The target is RNA polymerase sigma-70 factor from Sinomicrobium.

Target sequence: MCKKTDHTGPEDFNLIFNRYWHELYTYAMNIMRDNNAAEDIVQEIFIDLWNRYRTTSITNHKAYLYKAVKYQCAKKLRARRLDKIQLEKAGLALAYSETPEEEKNTHRLLAQVNTVVAEKLPDRCREVFTLSYYNNMSNKEIAHQLNISVSTVENHIHKALQLLRASTTYRLDIILLVLSLLC

Starting minibinder sequence: MSDEEAERYLEEAQELVQQLAQLAAQGGPGDLREAMKAMFKFYRITRIAEEFISSSSSSSSSSSFLEMVRRLYARFMRYFQKFMKSSEKKEESE

In silico complex, binder last:
Amino acid sequence: MCKKTDHTGPEDFNLIFNRYWHELYTYAMNIMRDNNAAEDIVQEIFIDLWNRYRTTSITNHKAYLYKAVKYQCAKKLRARRLDKIQLEKAGLALAYSETPEEEKNTHRLLAQVNTVVAEKLPDRCREVFTLSYYNNMSNKEIAHQLNISVSTVENHIHKALQLLRASTTYRLDIILLVLSLLC
Amino acid sequence: MSDEEAERYLEEAQELVQQLAQLAAQGGPGDLREAMKAMFKFYRITRIAEEFISSSSSSSSSSSFLEMVRRLYARFMRYFQKFMKSSEKKEESE
């Protein structure tokens, strides 16, 4: 592939913004169910892209941007859950720490999940889980790529989630929230 | 969409062009966030204009609205490029 430039300039930023802003907004809206939050997330992501494009070589802008949206959505939803938990004192609060500990708990949760994925999932199950949660592929896309049925993909994901529940110290509700948003 | 709604969106688009022209002339550390907010709002208006022509009749007023929005967008983007070039110079000097 012949390249004319090695990094994004102002004109390339324009093309990236125009191509992706709406689908990222729609994606954030589906997670947040809040127009203002979705707008804020998309705006912050493109501000960050602008600040980074001069110092970071990004080869897959779509994957980068969707990962950023997932991360920002997860941060905002975690804050909302802590507010709700404070009012009701449900068992979910015991698995979660506050303020600077919130970042440590998210890293610990992700570290446990990554260890289970790397060490405890069967090979095909790990492959399906990675494509689904780390590479943001739909079950139909995974089924097509691996030449298996959508039903088989769903079974592998179910098994992966069962092993994650059994092998981590976090409640399933919190695990599913983090996996759906961060991965 | 009524002619009054279309005029309101055109006024908003003109205000966004003026806002960005001011940011490009002055510059400052916080101006990037304001420029990105303006860009998001402008893209929303362009989408509204495109949806209006695709869902409405083939009246000349809907085509005129989209064409006016497209002309304002071209002006907005010229100022945006000037702003971004000015922002690059300030980052290099820091």

All the structures and binding effects described here come from computer prediction, not from laboratory measurement.

## Candidate 1: a new ring and a proline

With L32→Y + K37→Q + F80→L + S87→P in the binder, predicted binding goes down. The first two mutations sit in helix 2 and the others in helix 3. Neither the starting design nor this candidate can be placed reliably on the target, so there are no contacts to explain the drop. The starting design remains the running best.

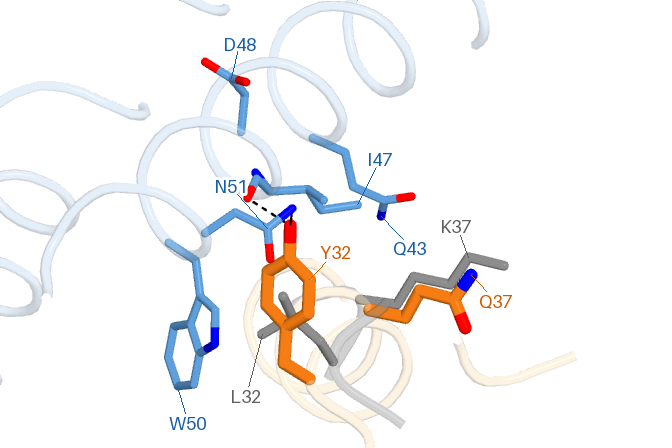
Close-up of L32→Y + K37→Q with target Q43, I47, W50 and N51, showing old side chains in gray, new ones in orange and target residues in blue. These views use one predicted model apiece and draw its polar contacts as dashes; the text goes by what most predictions agree on, which may be fewer bonds.

## Candidate 2: moving charges around

K37→Q + F40→K + Q81→K + E88→Q, compared with the running best, is predicted to reduce affinity. Helix 2 trades an aromatic ring for a charge at position 40, and helix 3 becomes more positive. The binder's placement stays uncertain, no single mutation can be blamed, and the set is dropped.

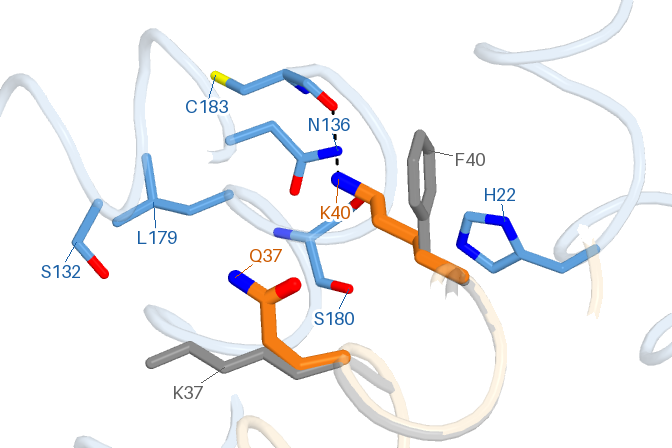
F40→K + K37→Q with target H22, S132, N136 and L179, the old binder overlaid on the new pose.

## Candidate 3: a branch at position 36

Variant M36→I comes out as affinity-preserving in the prediction. A flexible hydrophobic side chain in helix 2 becomes a stiffer, branched one, and the binder still has no well-defined position on the target. M36 stays.

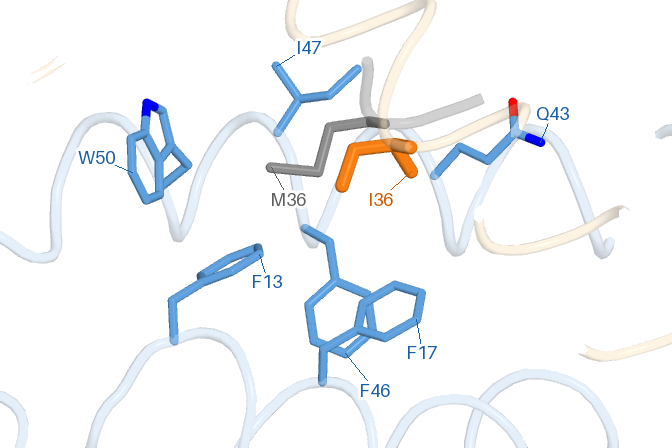
M36→I with target F13, F17, F46, I47 and W50.

## Candidate 4: a methyl group at position 30

Applied to the running best, G30→A is predicted to be roughly binding-neutral. Alanine generally suits a helix better than glycine does, but this one, in helix 2, makes no consistent contact with the target. It is not kept.

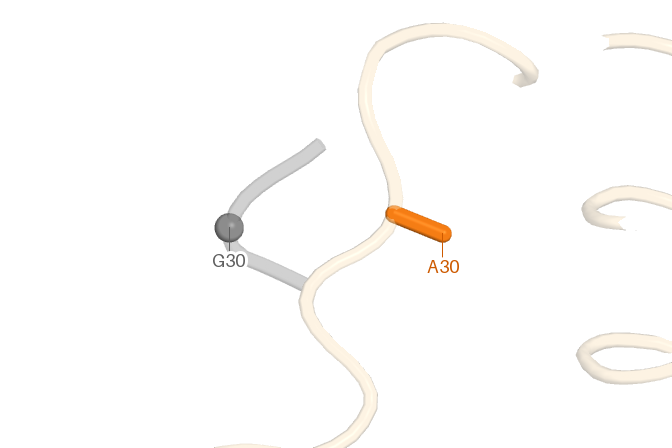
G30→A with the old binder overlaid on the new pose and no target residue near enough to draw.

## Candidate 5: an acid at position 40

Under F40→E, modelled binding goes down. The binder has no trustworthy placement before or after, so contacts cannot say why. One possibility is that this part of helix 2 needs a hydrophobic surface, which glutamate takes away. F40 stays.

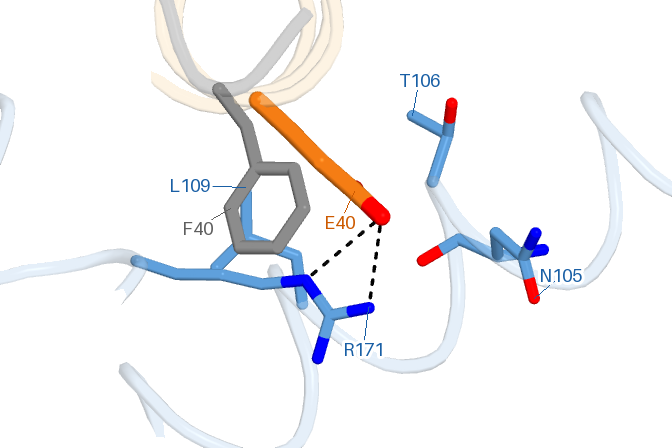
F40→E with target N105, T106, L109 and R171, the old binder overlaid on the new pose.

## Candidate 6: redistributing hydrophobic side chains

L32→R + M36→T + R44→V + M84→I is predicted to bind less well than the running best. Helix 2 becomes more polar at positions 32 and 36 and loses its charge at 44, while helix 3 gains a branched side chain. With the complex still unresolved, the cause is unknown, and the mutations are discarded.

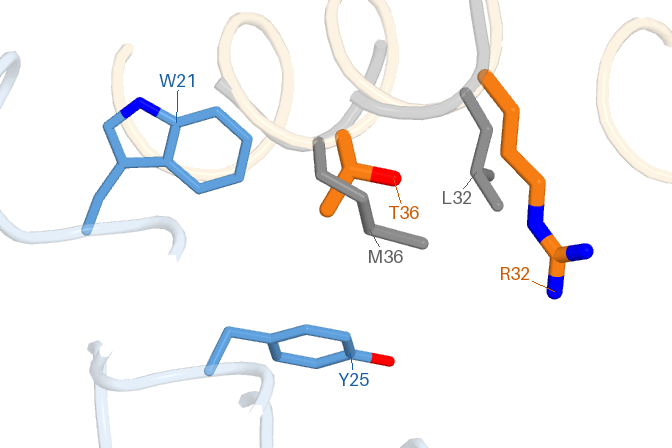
M36→T + L32→R with target W21 and Y25, the old binder overlaid on the new pose.

## Candidate 7: alanine, arginine, leucine and valine

The prediction marks R33→A + K37→R + F40→L + S87→V as affinity-lowering. Three mutations fall in helix 2 and one in helix 3. Once again no dependable binding arrangement emerges to account for the result, and the starting design carries on.

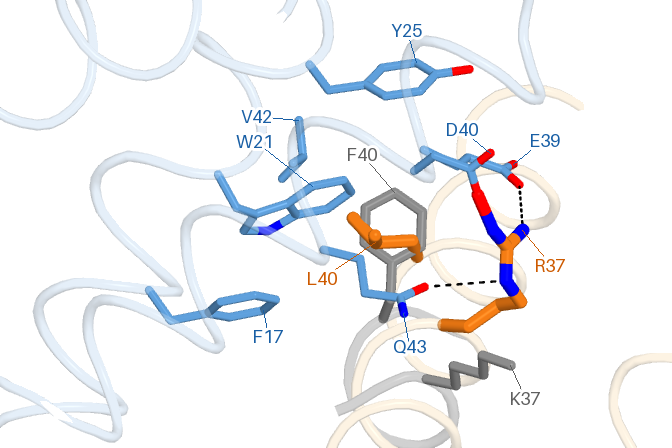
F40→L + K37→R with target F17, W21, Y25, E39 and Q43.

## Candidate 8: two tryptophans, an arginine and a leucine

Applied to the running best, K41→R + R47→W + E88→W + E91→L favors binding in the model. The binder now settles into a definite position, and all four new side chains touch the target.

In helix 2, R41 forms a salt bridge with target E39. Binder W47 lies against target W21 and H22, and hydrogen-bonds to that histidine. In helix 3, W88 nestles among target G9, W50, Y53 and R54, while L91 rests against target R54 and makes a backbone hydrogen bond with it.

Tryptophan offers a broad, flat surface that suits aromatic neighbors, so a plausible reading is that each helix has gained an anchor. The mutations arrive together, so they share the credit, and all four enter the running best.

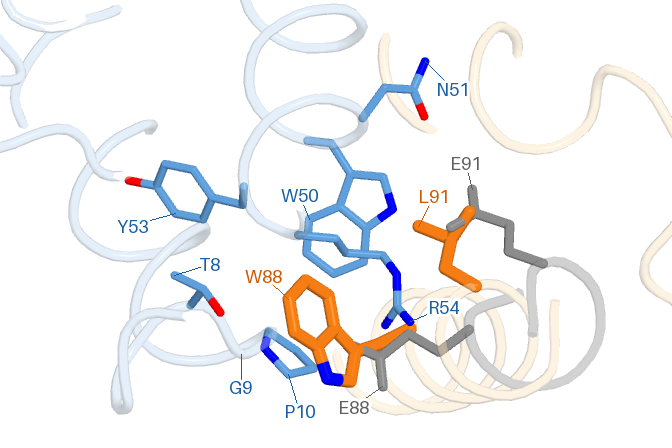
E88→W + E91→L with target G9, W50, Y53 and R54.

## Candidate 9: serine at position 43

With Y43→S, predicted binding goes up. The tyrosine in helix 2 touches target F17, N18 and W21, whereas the serine reaches only W21. Lost contacts do not explain a gain, but the large ring may have been crowding this spot, keeping the helix from seating comfortably. S43 joins the running best.

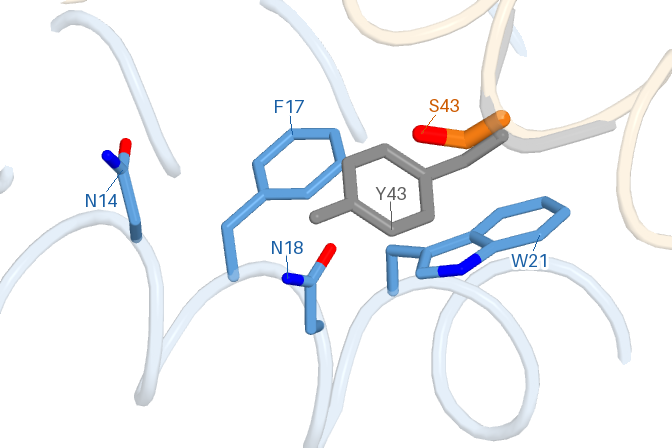
Y43→S with target N14, F17, N18 and W21.

## Candidate 10: returning to position 36

M36→I, compared with the running best, is predicted to preserve affinity. This time there are contacts to read. Binder M36 sits in a hydrophobic patch formed by target F13, F46 and I47, and isoleucine keeps F13 and I47 but no longer reaches F46.

Elsewhere, binder F40 picks up target F17, and binder R44 forms a salt bridge with target E39. The gains may offset the loss, and either hydrophobic side chain seems acceptable here. M36 is retained.

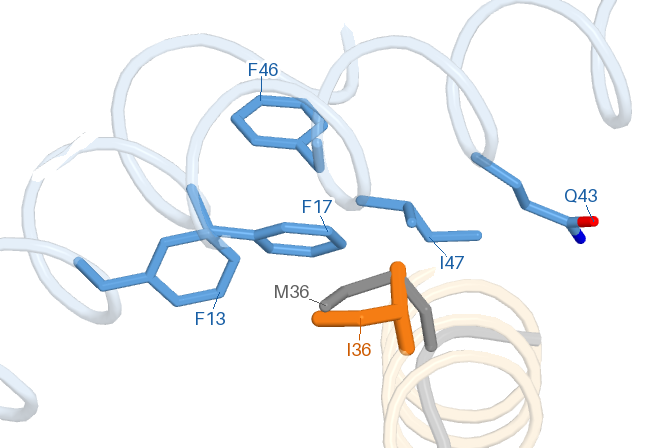
M36→I with target F13, F46 and I47.

## Candidate 11: tryptophan at position 84

Variant M84→W is classed as affinity-lowering in the prediction. The methionine in helix 3 rests against target F13 and W50. Tryptophan keeps both and adds target G9, P10 and Y53, while binder M36, F80 and F83 also come into contact with target W50.

However, binder W88 loses touch with target T8 and W50, and binder S87 loses its hydrogen bond to W50. The two tryptophans, a helical turn apart, probably compete for the same space, so a residue that touches more can still make a poorer fit overall. M84 stays.

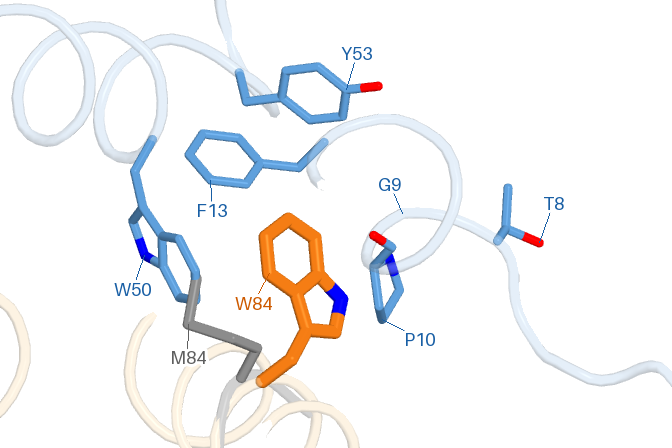
M84→W with target G9, P10, F13, W50 and Y53, the old binder overlaid on the new pose.

## Candidate 12: leucine at position 92

Applied to the running best, E92→L is computed to be about neutral for binding. The glutamate, at the end of helix 3, only grazes target R54, and the leucine finds no lasting partner. Binder S87 loses its hydrogen bond to target W50 and binder W88 its contact with target T8, which suggests that neither interaction is essential. The mutation is left out.

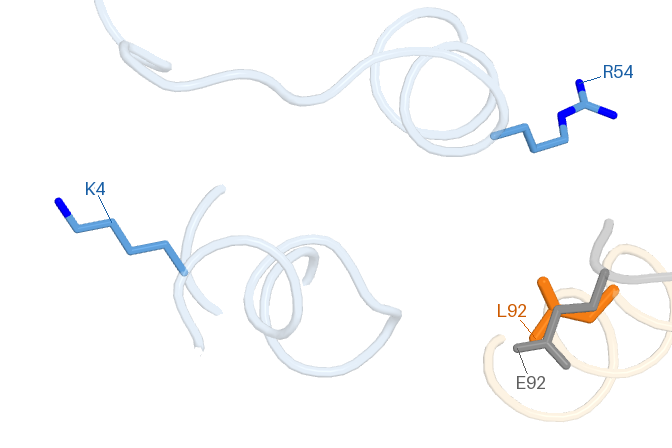
E92→L with target K4 and R54.

## Candidate 13: swapping arginine and lysine

With R33→K + K85→R + S87→P + E94→F, expected binding goes down. In helix 2, K33 keeps the contact that R33 makes with target I47 but loses the salt bridge to target E44. In helix 3, R85 trades the lysine's contact with target P10 for a salt bridge to target E11. P87 gives up the hydrogen bond to target W50, and position 94 in the tail stays clear of the target.

Binder L32 and F80 gain contacts with target I47 and F13, respectively, but binder F40 leaves target Q43 and the bridge from binder R41 to target E39 breaks. The lost salt bridges and proline's tendency to disrupt helices are both plausible causes. None of the mutations is kept.

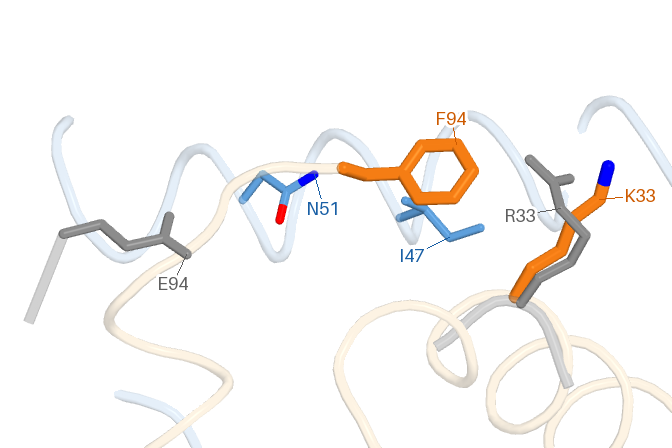
R33→K + E94→F with target I47 and N51, the old binder overlaid on the new pose.

## Candidate 14: four sites along helix 2

L32→Y + R33→K + K37→Q + R41→A is predicted to reduce affinity sharply relative to the running best. Beforehand, binder L32 touches target W50, K37 lies against target Q43, and R33 and R41 pair with target E44 and E39. Afterward, the binder can no longer be placed reliably.

Replacing both arginines may cost helix 2 the charge pairs that orient it, though the other two mutations could also contribute. The running best is unchanged.

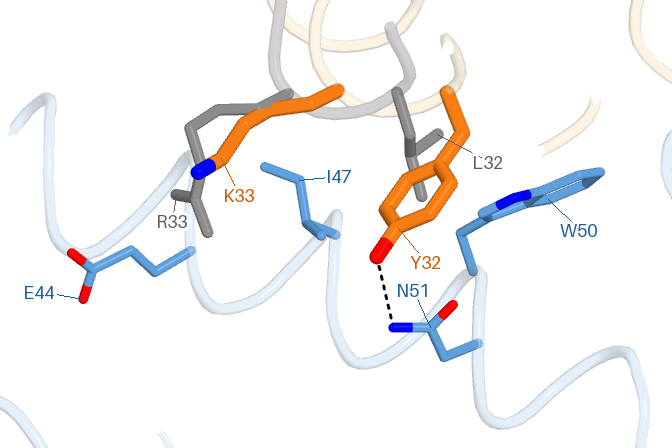
L32→Y + R33→K with target E44, I47, W50 and N51.

## Candidate 15: resizing the contact surface

M36→V + K37→E + F40→Y + W88→H comes out as affinity-lowering in the model. Binder V36 touches target Q43 and I47 but misses the methionine's aromatic partners, F13 and F46. Binder E37 still meets target Q43, but brings a negative charge to a helix facing acidic residues. Binder Y40 keeps most of the phenylalanine's neighbors, exchanging target Y25 for F17.

Binder H88 holds on to target P10 alone, where tryptophan also covers T8, G9, W50 and Y53. Binder R41 and S87 lose their salt bridge and hydrogen bond, although L32 and F80 gain contacts. Thinner coverage of the target's aromatic residues is a likely factor, and the set is dropped.

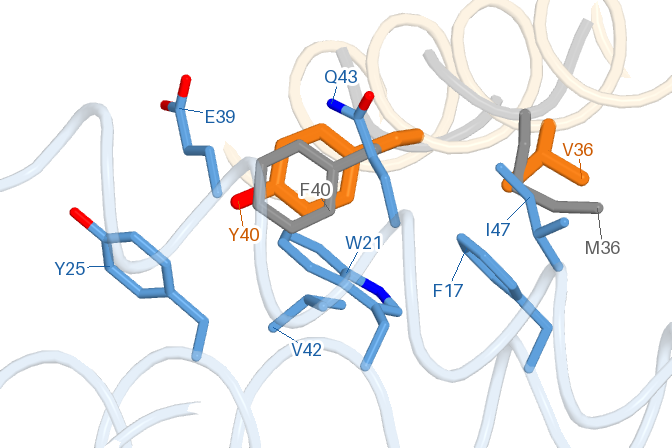
F40→Y + M36→V with target F17, W21, Y25, Q43 and I47.

## Candidate 16: trimming side chains and adding an acid

Applied to the running best, L32→A + R41→I + S43→E + F80→S strongly disfavors binding in the prediction. The original residues contact target W50, E39, W21 and N14, respectively, and the candidate has no dependable placement at all.

Two hydrophobic side chains shrink, a salt bridge becomes impossible, and a charge replaces the serine beside target W21. Any of these could matter. As in candidate 14, the collapse coincides with replacing binder L32 and R41, but neither is tested alone. The running best stands.

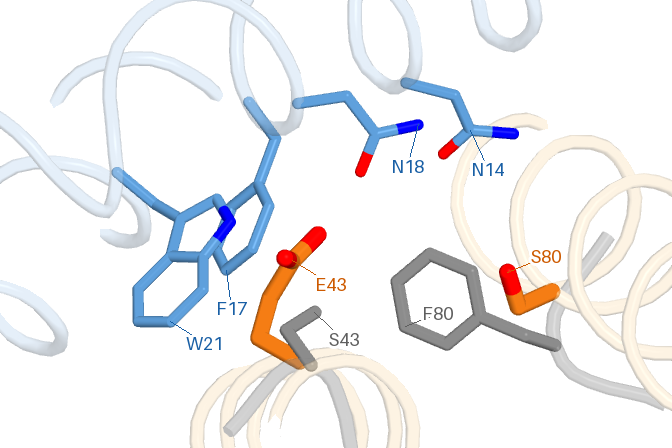
S43→E + F80→S with target N14, F17, N18 and W21, the variant overlaid on the earlier design's pose.

## Candidate 17: the last residue

With E94→N, predicted binding stays about where it is. Neither side chain at the binder's tail makes a persistent contact with the target. Binder L32 gains target I47 and binder F40 loses target Q43, with little net effect. E94 stays.

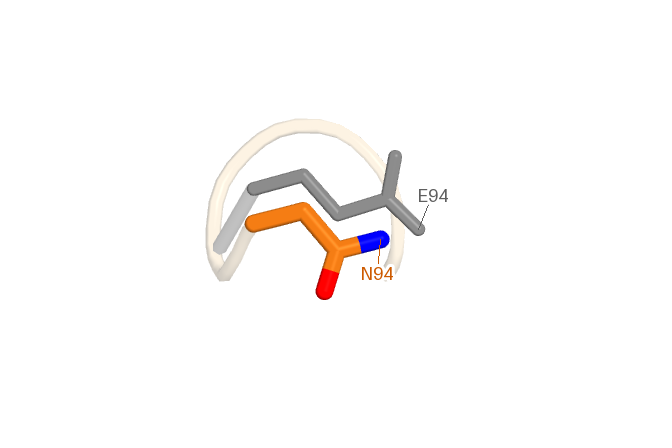
E94→N, with no target residue near enough to draw.

## Candidate 18: valine at position 40

F40→V, compared with the running best, is predicted to enhance affinity. The phenylalanine in helix 2 touches target W21, Y25, E39, V42 and Q43. Valine keeps E39, V42 and Q43, lets go of W21 and Y25, and picks up F17.

Binder R44 now lies against target Y25 and hydrogen-bonds to it, and binder M36 reaches target Q43, while the hydrogen bond from binder S87 to target W50 disappears. Valine probably keeps this spot hydrophobic while freeing room for the arginine. V40 is carried forward.

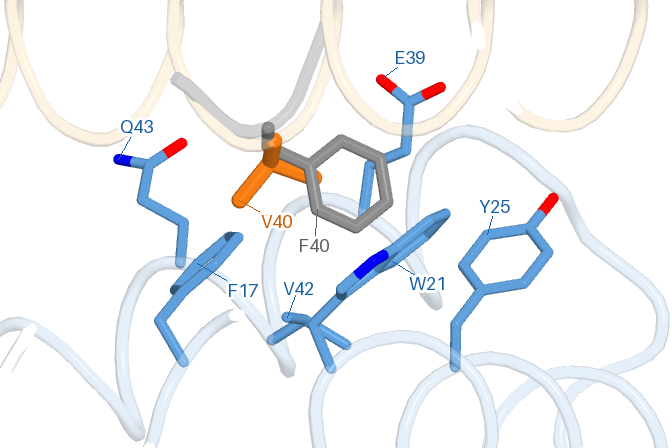
F40→V with target F17, W21, Y25, E39, V42 and Q43.

## The final design

Candidate 18 is the best overall, carrying F40→V + K41→R + Y43→S + R47→W + E88→W + E91→L. It is predicted to bind far better than the starting design, with a confidently modelled interface.

Final sequence: MSDEEAERYLEEAQELVQQLAQLAAQGGPGDLREAMKAMVRFSRITWIAEEFISSSSSSSSSSSFLEMVRRLYARFMRYFQKFMKSSWKKLESE

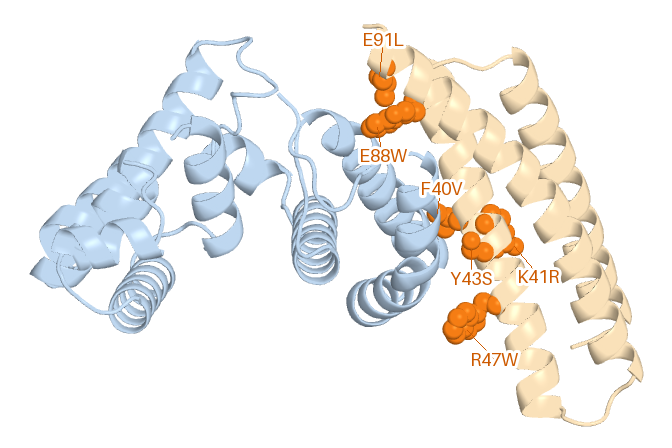
The whole final complex, with the target in pale blue, the binder in pale orange and side chains that differ from the start as orange spheres.

## What this target wants

The predictions favor a binder that covers the target's aromatic surface with two helices and places a large ring on each. Binder W47 meets target W21 and H22, while binder W88 spans target T8 to P10, W50, Y53 and R54, with binder L91 alongside. Between them, medium-sized hydrophobic side chains at binder positions 32, 36, 39 and 84 cover target F13, F17, F46, I47 and W50. At position 36, isoleucine does about as well as methionine.

Along helix 2, the models favor positive charges facing the target's acids: binder R33 for target E44, and binder R41 and R44 for target E39. The evidence for these arginines and the tryptophan anchors comes from contacts and grouped mutations. Single mutations give firmer support for compact side chains, with valine at 40 and serine at 43 each improving predicted binding.

The predictions argue against bulky rings at binder positions 40, 43 and 84, and against glutamate at 40. Sets of mutations that remove R41, shrink W88 or put proline in helix 3 also fare worse, while the substitutions tried alone at 30, 92 and 94 make little difference.